The target is a bacterial cupin type-2 domain-containing protein, and the binder is an antibody Fv with a heavy and a light chain, each numbered sequentially from its first residue.

Target sequence: MFIFHKETTLEDLGNGVTRRILAHDGKMMAVEVNFEQGAIGPMHNHPHEQLTYVLSGEFEFTIGEEKHVVRAGDTLYKRPNIMHGCVCLKPGTLLDTFTPVREDFLKA

Starting binder: VH: QVQLVQSGAEVKKPGASVKVSCKASGYTFSYGIIHWVRQAPGQGLEWMGRILFGAGNTKYAPRLQDRVTMTRDTSTSTVYMELSSLRSEDTAVYYCASETPLGEYWGQGTTVTVSS VL: DVVMTQSPLSLPVTLGQPASISCKSSQSVVHSEGYNQLNWFQQRPGQSPRRLIYQISHRDPGVPDRFSGSGSGTDFTLKISRVEAEDVGVYYCLQGGLNQRLFGQGTRLEIK

Predicted structure:
Amino acid sequence: MFIFHKETTLEDLGNGVTRRILAHDGKMMAVEVNFEQGAIGPMHNHPHEQLTYVLSGEFEFTIGEEKHVVRAGDTLYKRPNIMHGCVCLKPGTLLDTFTPVREDFLKA
Amino acid sequence: QVQLVQSGAEVKKPGASVKVSCKASGYTFSYGIIHWVRQAPGQGLEWMGRILFGAGNTKYAPRLQDRVTMTRDTSTSTVYMELSSLRSEDTAVYYCASETPLGEYWGQGTTVTVSS
Amino acid sequence: DVVMTQSPLSLPVTLGQPASISCKSSQSVVHSEGYNQLNWFQQRPGQSPRRLIYQISHRDPGVPDRFSGSGSGTDFTLKISRVEAEDVGVYYCLQGGLNQRLFGQGTRLEIK
Repeated sequence: MFIFHKETTLEDLGNGVTRRILAHDGKMMAVEVNFEQGAIGPMHNHPHEQLTYVLSGEFEFTIGEEKHVVRAGDTLYKRPNIMHGCVCLKPGTLLDTFTPVREDFLKA
Repeated sequence: QVQLVQSGAEVKKPGASVKVSCKASGYTFSYGIIHWVRQAPGQGLEWMGRILFGAGNTKYAPRLQDRVTMTRDTSTSTVYMELSSLRSEDTAVYYCASETPLGEYWGQGTTVTVSS
Repeated sequence: DVVMTQSPLSLPVTLGQPASISCKSSQSVVHSEGYNQLNWFQQRPGQSPRRLIYQISHRDPGVPDRFSGSGSGTDFTLKISRVEAEDVGVYYCLQGGLNQRLFGQGTRLEIK
């Protein structure tokens, strides 16, 4: 399966955050999330495992009790149901990957 | 530790403007979403709008968008809400609220009284 | 626009008894990374609002475990398992995260 970026839909999540659902099949899903400076990824959890690659920008992430600033090239692992959130310090983009597929993102 | 301190009570005449300030201390206020919410006497909460502190972008409630302006000063960690063309129904307590990944914090409120 | 409707608007409760407050959204609340948050707030007499519950069911720090939130889609509930005197106040549901914050009308909880 090929998913071409120009053919994806940019969804406005509000408050300076946008998202593109990328490739997803079987047990895996990739999602692009874009942040304006100061925008927030609210603290939340979900049963899906999540690996995040910072494509660009600078973010302060909270994962459980840990807080770190991360930048392009850094990766983050979020175990099932761990509370996590972020603040965008410099405008940027995250590549979020999930297993299993986030079916809740596919219901429009 | 986020603390939000708002400017003092105001008494205004119809047709005037009011500008309320909200000063934060703490690291998280320099980033995040700052909301303004008002509460008329005996009434519920009404969201007025929000400003992204970092980018300065605003979004206003449709009912108020022609009369409200929100700004921020990054050097003093302060946000401002200005409401113009005041009417008696604008008499309310005005709150700022900071939405952060770590929690949500509210100012003490600023009473604005509009009377002729 | 999304409308948040609470019931009841007035809730007299005997001390020590459970209480339940309903919040209904006119549109389905989509929970995607917490951006379509459904939150509950408490406002005690003479005080600023305080968030109790975020993202449907998560308690804020310092919120007693007698408070719980649940629900999905358009229907959400705040429960207090055993009402105490300090719980007197007005409770608001809120849908946030989509460039707006939309409050319910409020439910006034009183001890009878």

The site spans strands and loops around target residues 12–19, 36–46 and 83–89, along with R102 and the helical D104 and F105. Every structure and outcome here is a computed view of the interface, and none comes from the bench. Each variant is built on, and compared with, the best design so far, called the parent.

After heavy I33Q + heavy A55L + light L98I, the predicted interface is far less stable. In the parent, heavy I33 rests against target N15 and I40, heavy A55 makes a backbone hydrogen bond with target Q37, and light L98 touches target L13. The variant has no reliable pose. Added polarity at heavy 33 or bulk at heavy 55 could be responsible, but the replacements cannot be separated.

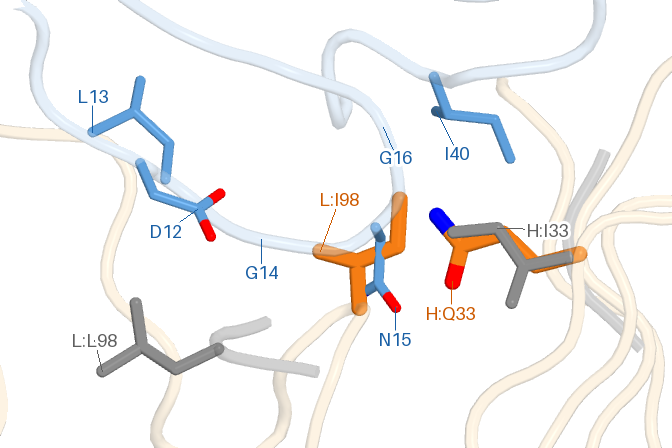
Light L98I and heavy I33Q overlaid on the parent's pose near target L13, N15 and I40, with old side chains gray, new ones orange and target residues blue. Dashes in these pictures mark polar contacts in a single prediction; the text counts only contacts that most of the models share.

The light G34E variant's predicted affinity is about the same as the parent's. G34, in CDR-L1, only grazes target P42 and H44. The new glutamate hydrogen-bonds to target H44, packs against it and F105, and forms a salt bridge with R102. Meanwhile, neighboring light E33 gives up its own contacts with H44 and R102. One acid apparently takes over another's job, and the parent stays.

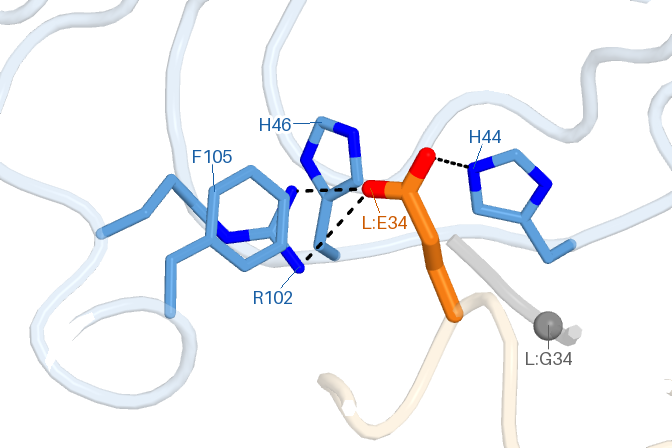
Light G34E with target H44, R102 and F105.

Heavy Y31R appears to compromise predicted binding severely. Y31, in CDR-H1, lies against V87 and L89 on a target strand, and with arginine the model finds no convincing pose. An aromatic ring offers these nonpolar side chains a broad face, which a flexible, charged side chain probably cannot match.

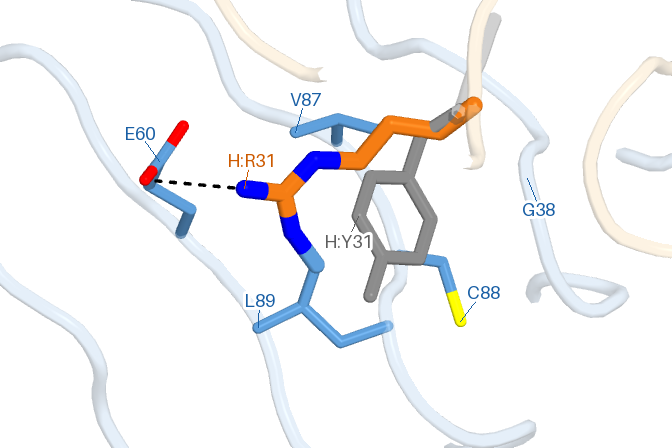
Heavy Y31R with target V87 and L89.

Heavy Y31E + heavy G54S + heavy E99Q gives a large loss in computed affinity. Parent residues G54 and E99 only brush target Q37 and I40, respectively, while Y31 again trades its ring for a charge. No dependable pose emerges. The result fits a need for nonpolar packing at heavy 31, although the other replacements may contribute.

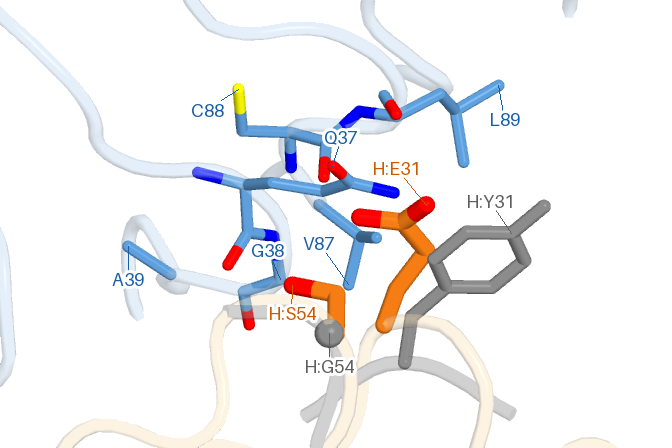
Heavy Y31E and G54S overlaid on the parent's pose near target Q37, V87 and L89.

With the parent as the baseline, heavy L52K sharply lowers predicted affinity. L52, in CDR-H2, packs against target N15, and the lysine variant cannot be placed with confidence. Although asparagine is polar, covering it may leave too little water for a charged amine with no acidic partner.

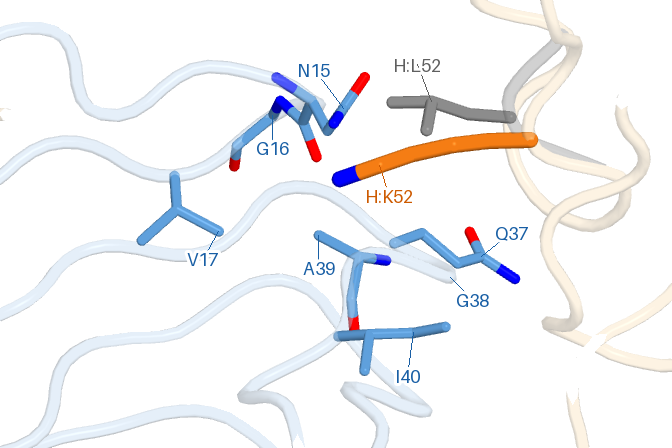
Heavy L52K overlaid on the parent's pose near target N15 and G38.

The modelled interface after heavy Y31R + heavy I33V + heavy L52I is much less stable. All three positions pack against the target in the parent, and the variant has no trustworthy pose. Since Y31R produces such a loss alone, we learn little about the two conservative replacements beyond their inability to rescue it.

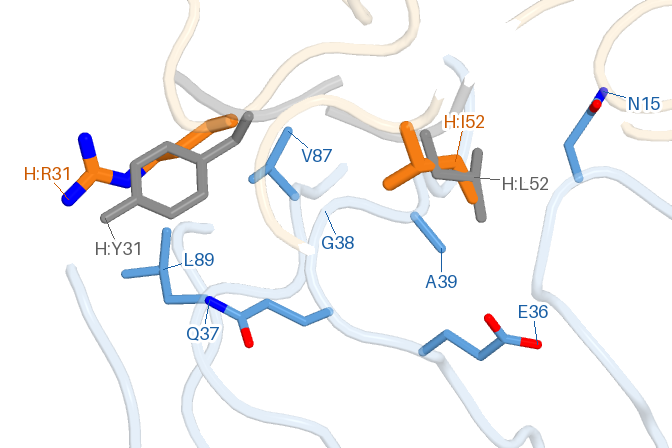
Heavy Y31R and L52I overlaid on the parent's pose near target N15, V87 and L89.

The light L98K variant's predicted affinity is higher than the parent's. At this CDR-L3 position, lysine packs against target L13 as leucine did, and heavy Y31 picks up a contact with target G38. Lysine's hydrocarbon stem can preserve packing while its charge may suit nearby target D12, though no salt bridge is seen. This variant becomes the parent.

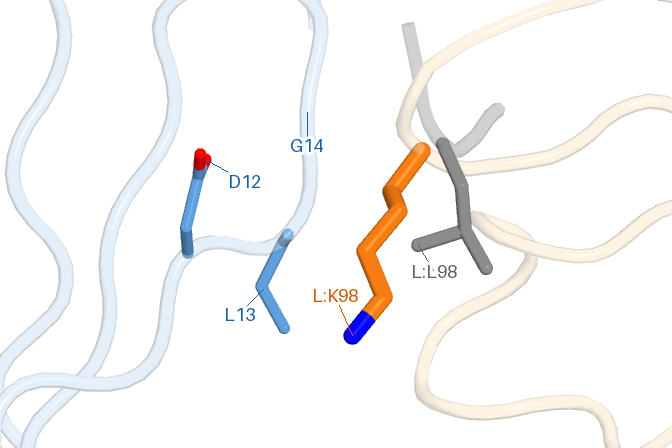
Light L98K with target D12, L13 and G14.

Heavy L52I + heavy N57S + light H58Y appears to boost predicted binding. Heavy I52 keeps the contact with target N15 and adds G38, while heavy S57 preserves the hydrogen bond to target E36. In CDR-L2, light H58 packed against target M83. The longer tyrosine also reaches target H44 and hydrogen-bonds with N45, including its backbone.

The surroundings adjust too. Heavy K59 forms a salt bridge with target D12, light K98 now lies against D12, and light Y54 hydrogen-bonds to the backbone of target M43. Heavy Y31 loses its contact with target G38, and heavy R50 its hydrogen bond to target N15. No single replacement can take the credit from this comparison, and all three pass into the new parent.

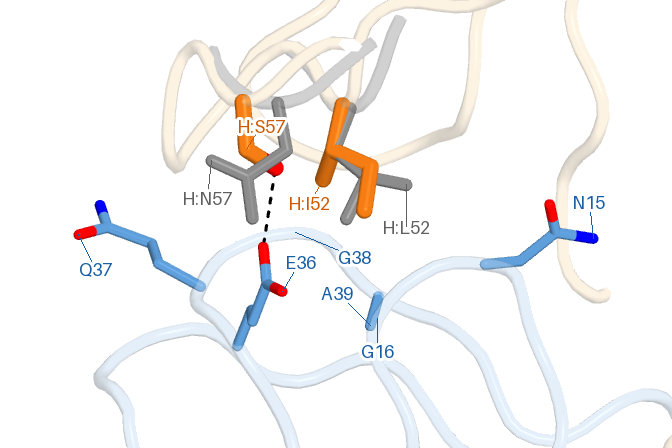
Heavy L52I and N57S with target N15, E36 and G38.

The reversion light K98L brings a loss in computed affinity. Leucine packs against both target D12 and L13, where lysine touched only D12, and heavy R50 regains its hydrogen bond to target N15. The contacts alone therefore do not explain the loss. Lysine has now outperformed leucine in two backgrounds, plausibly through attraction to target D12, and it stays.

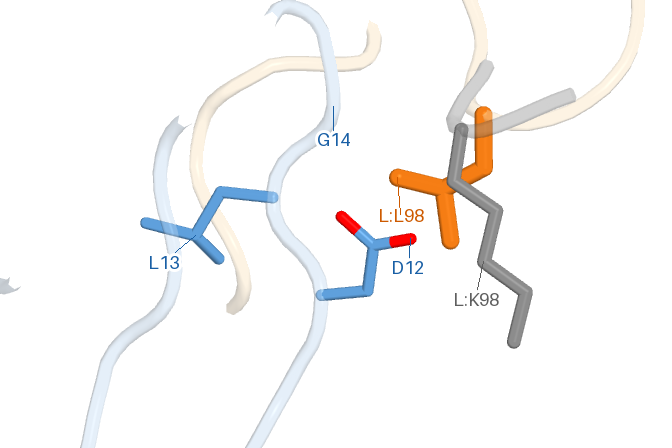
Light K98L with target D12, L13 and G14.

Relative to the parent, light Y58D lowers predicted affinity. The short aspartate hardly reaches target M83 and loses tyrosine's contacts with H44 and N45. The heavy K59 salt bridge and light Y54 hydrogen bond also disappear, and gains at target N15 and G41 do not compensate. This suggests that tyrosine's reach, ring and hydroxyl help hold this part of the interface together.

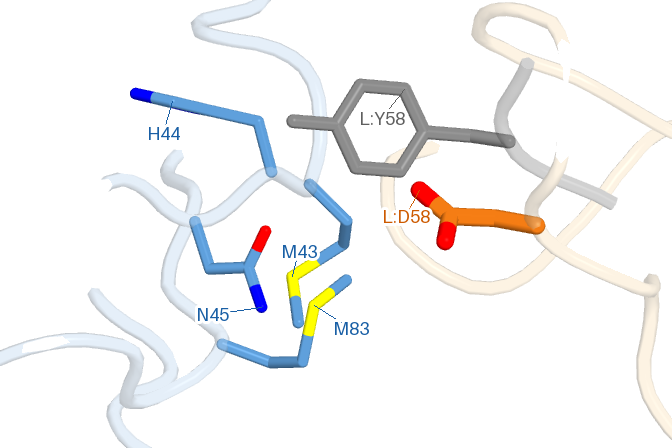
Light Y58D with target H44, N45 and M83.

After heavy R50G + heavy I52F + light R101E, the predicted interface is far less stable. Both parent arginines sit at the edge of contact with target N15, and heavy I52 packs against target N15 and G38. The variant yields no credible pose. A phenyl ring may crowd that spot, but removing one arginine and reversing the charge of another could matter as much.

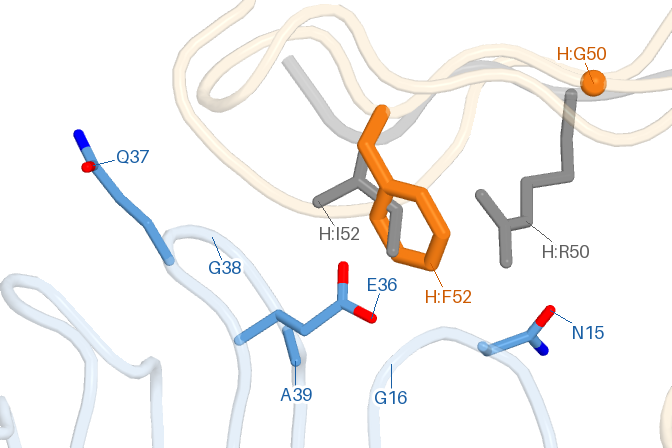
Heavy I52F and R50G with target N15, G16 and G38.

The heavy I52F + light Y58N + light K98L variant has much lower predicted affinity than the parent. It alters the residues facing target N15 and G38, the H44–N45 loop, and D12, and its pose is unresolved. K98L is already unfavorable alone, and asparagine lacks tyrosine's ring and reach, so phenylalanine remains a suspect without being isolated.

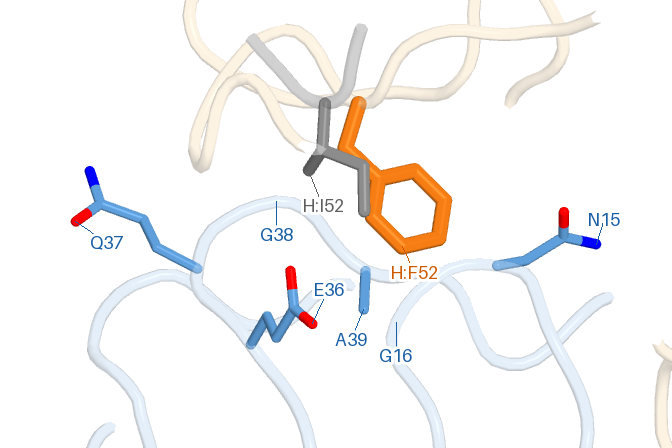
Heavy I52F with target N15 and G38.

Heavy G54I appears to weaken predicted binding. Glycine sits just off target Q37 and G38. Isoleucine gains packing against Q37, but adjacent heavy A55 loses its backbone hydrogen bond to that same residue. A branched side chain probably shifts CDR-H2 enough to cost more than the new contact provides.

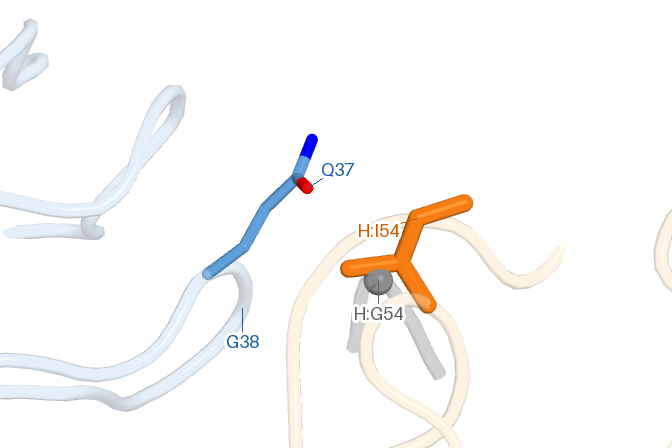
Heavy G54I with target Q37 and G38.

Heavy G32N shows a loss in computed affinity. The glycine in CDR-H1 makes a backbone-to-backbone hydrogen bond with target G38, whereas asparagine scarcely meets it. Light S32 gains a contact with target D104, without making up the difference. Glycine likely permits a close approach of the two backbones that a side chain hinders.

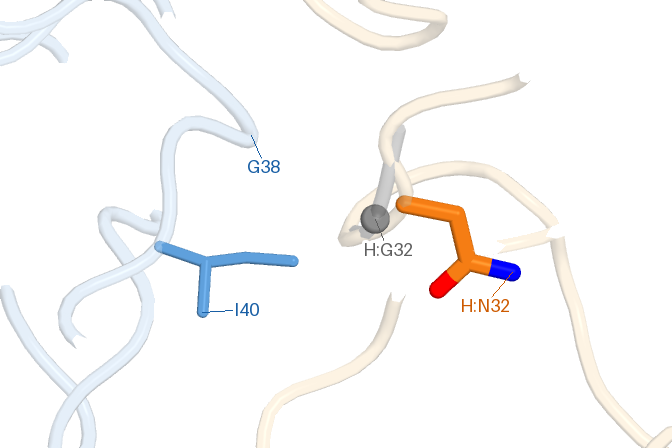
Heavy G32N with target G38 and I40.

Measured against the parent's prediction, heavy I33G + heavy A55D + light E33D greatly lowers expected affinity. Heavy 33 loses the side chain that covers target N15, and heavy 55 gains a charge beside target Q37. The acid at light 33, which engages target H44, R102 and F105, becomes shorter. Any of these could matter, and with no reliable pose their effects remain entangled.

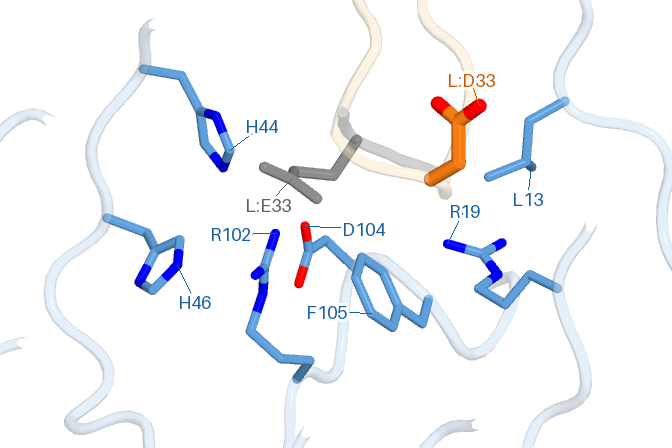
Light E33D with target H44, R102 and F105.

The best design carries heavy L52I + heavy N57S + light H58Y + light L98K. It is predicted to bind far better than the starting antibody, with moderate confidence in the modelled interface.

Its sequence: VH: QVQLVQSGAEVKKPGASVKVSCKASGYTFSYGIIHWVRQAPGQGLEWMGRIIFGAGSTKYAPRLQDRVTMTRDTSTSTVYMELSSLRSEDTAVYYCASETPLGEYWGQGTTVTVSS VL: DVVMTQSPLSLPVTLGQPASISCKSSQSVVHSEGYNQLNWFQQRPGQSPRRLIYQISYRDPGVPDRFSGSGSGTDFTLKISRVEAEDVGVYYCLQGGKNQRLFGQGTRLEIK

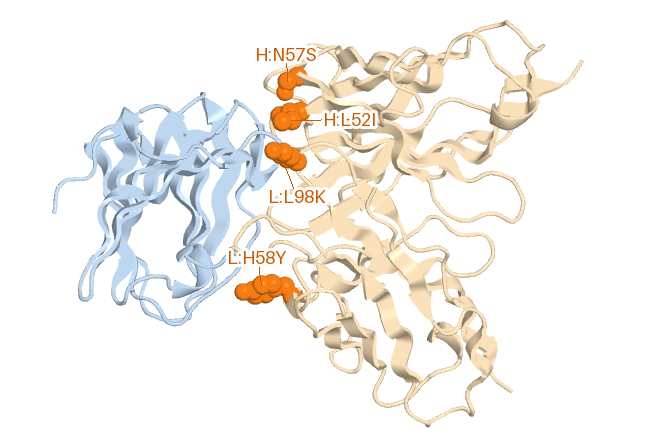
The whole final complex, with the target pale blue, the binder pale orange and side chains that differ from the start shown as orange spheres.

On the heavy chain, the predictions favor tyrosine at 31 over target V87 and L89, and an aliphatic residue at 52 against target N15 and G38. They favor glycine at heavy 32 and 54, apparently to preserve backbone hydrogen bonds with target G38 and Q37. The best design also has a small hydrogen-bonding residue at heavy 57 for target E36 and a lysine at heavy 59 for target D12, although neither is tested alone.

On the light chain, they favor tyrosine at 58 for target H44, N45 and M83, and lysine over leucine at 98 near target D12. A CDR-L1 glutamate engages target H44, R102 and F105, but a second one brings no predicted gain. The changes to avoid are a charge at heavy 31, lysine at heavy 52, added bulk at heavy 32 or 54, and a short acid at light 58. Phenylalanine at heavy 52 and replacements at heavy 33 or 55 also deserve caution, though the evidence against them comes only from combined variants.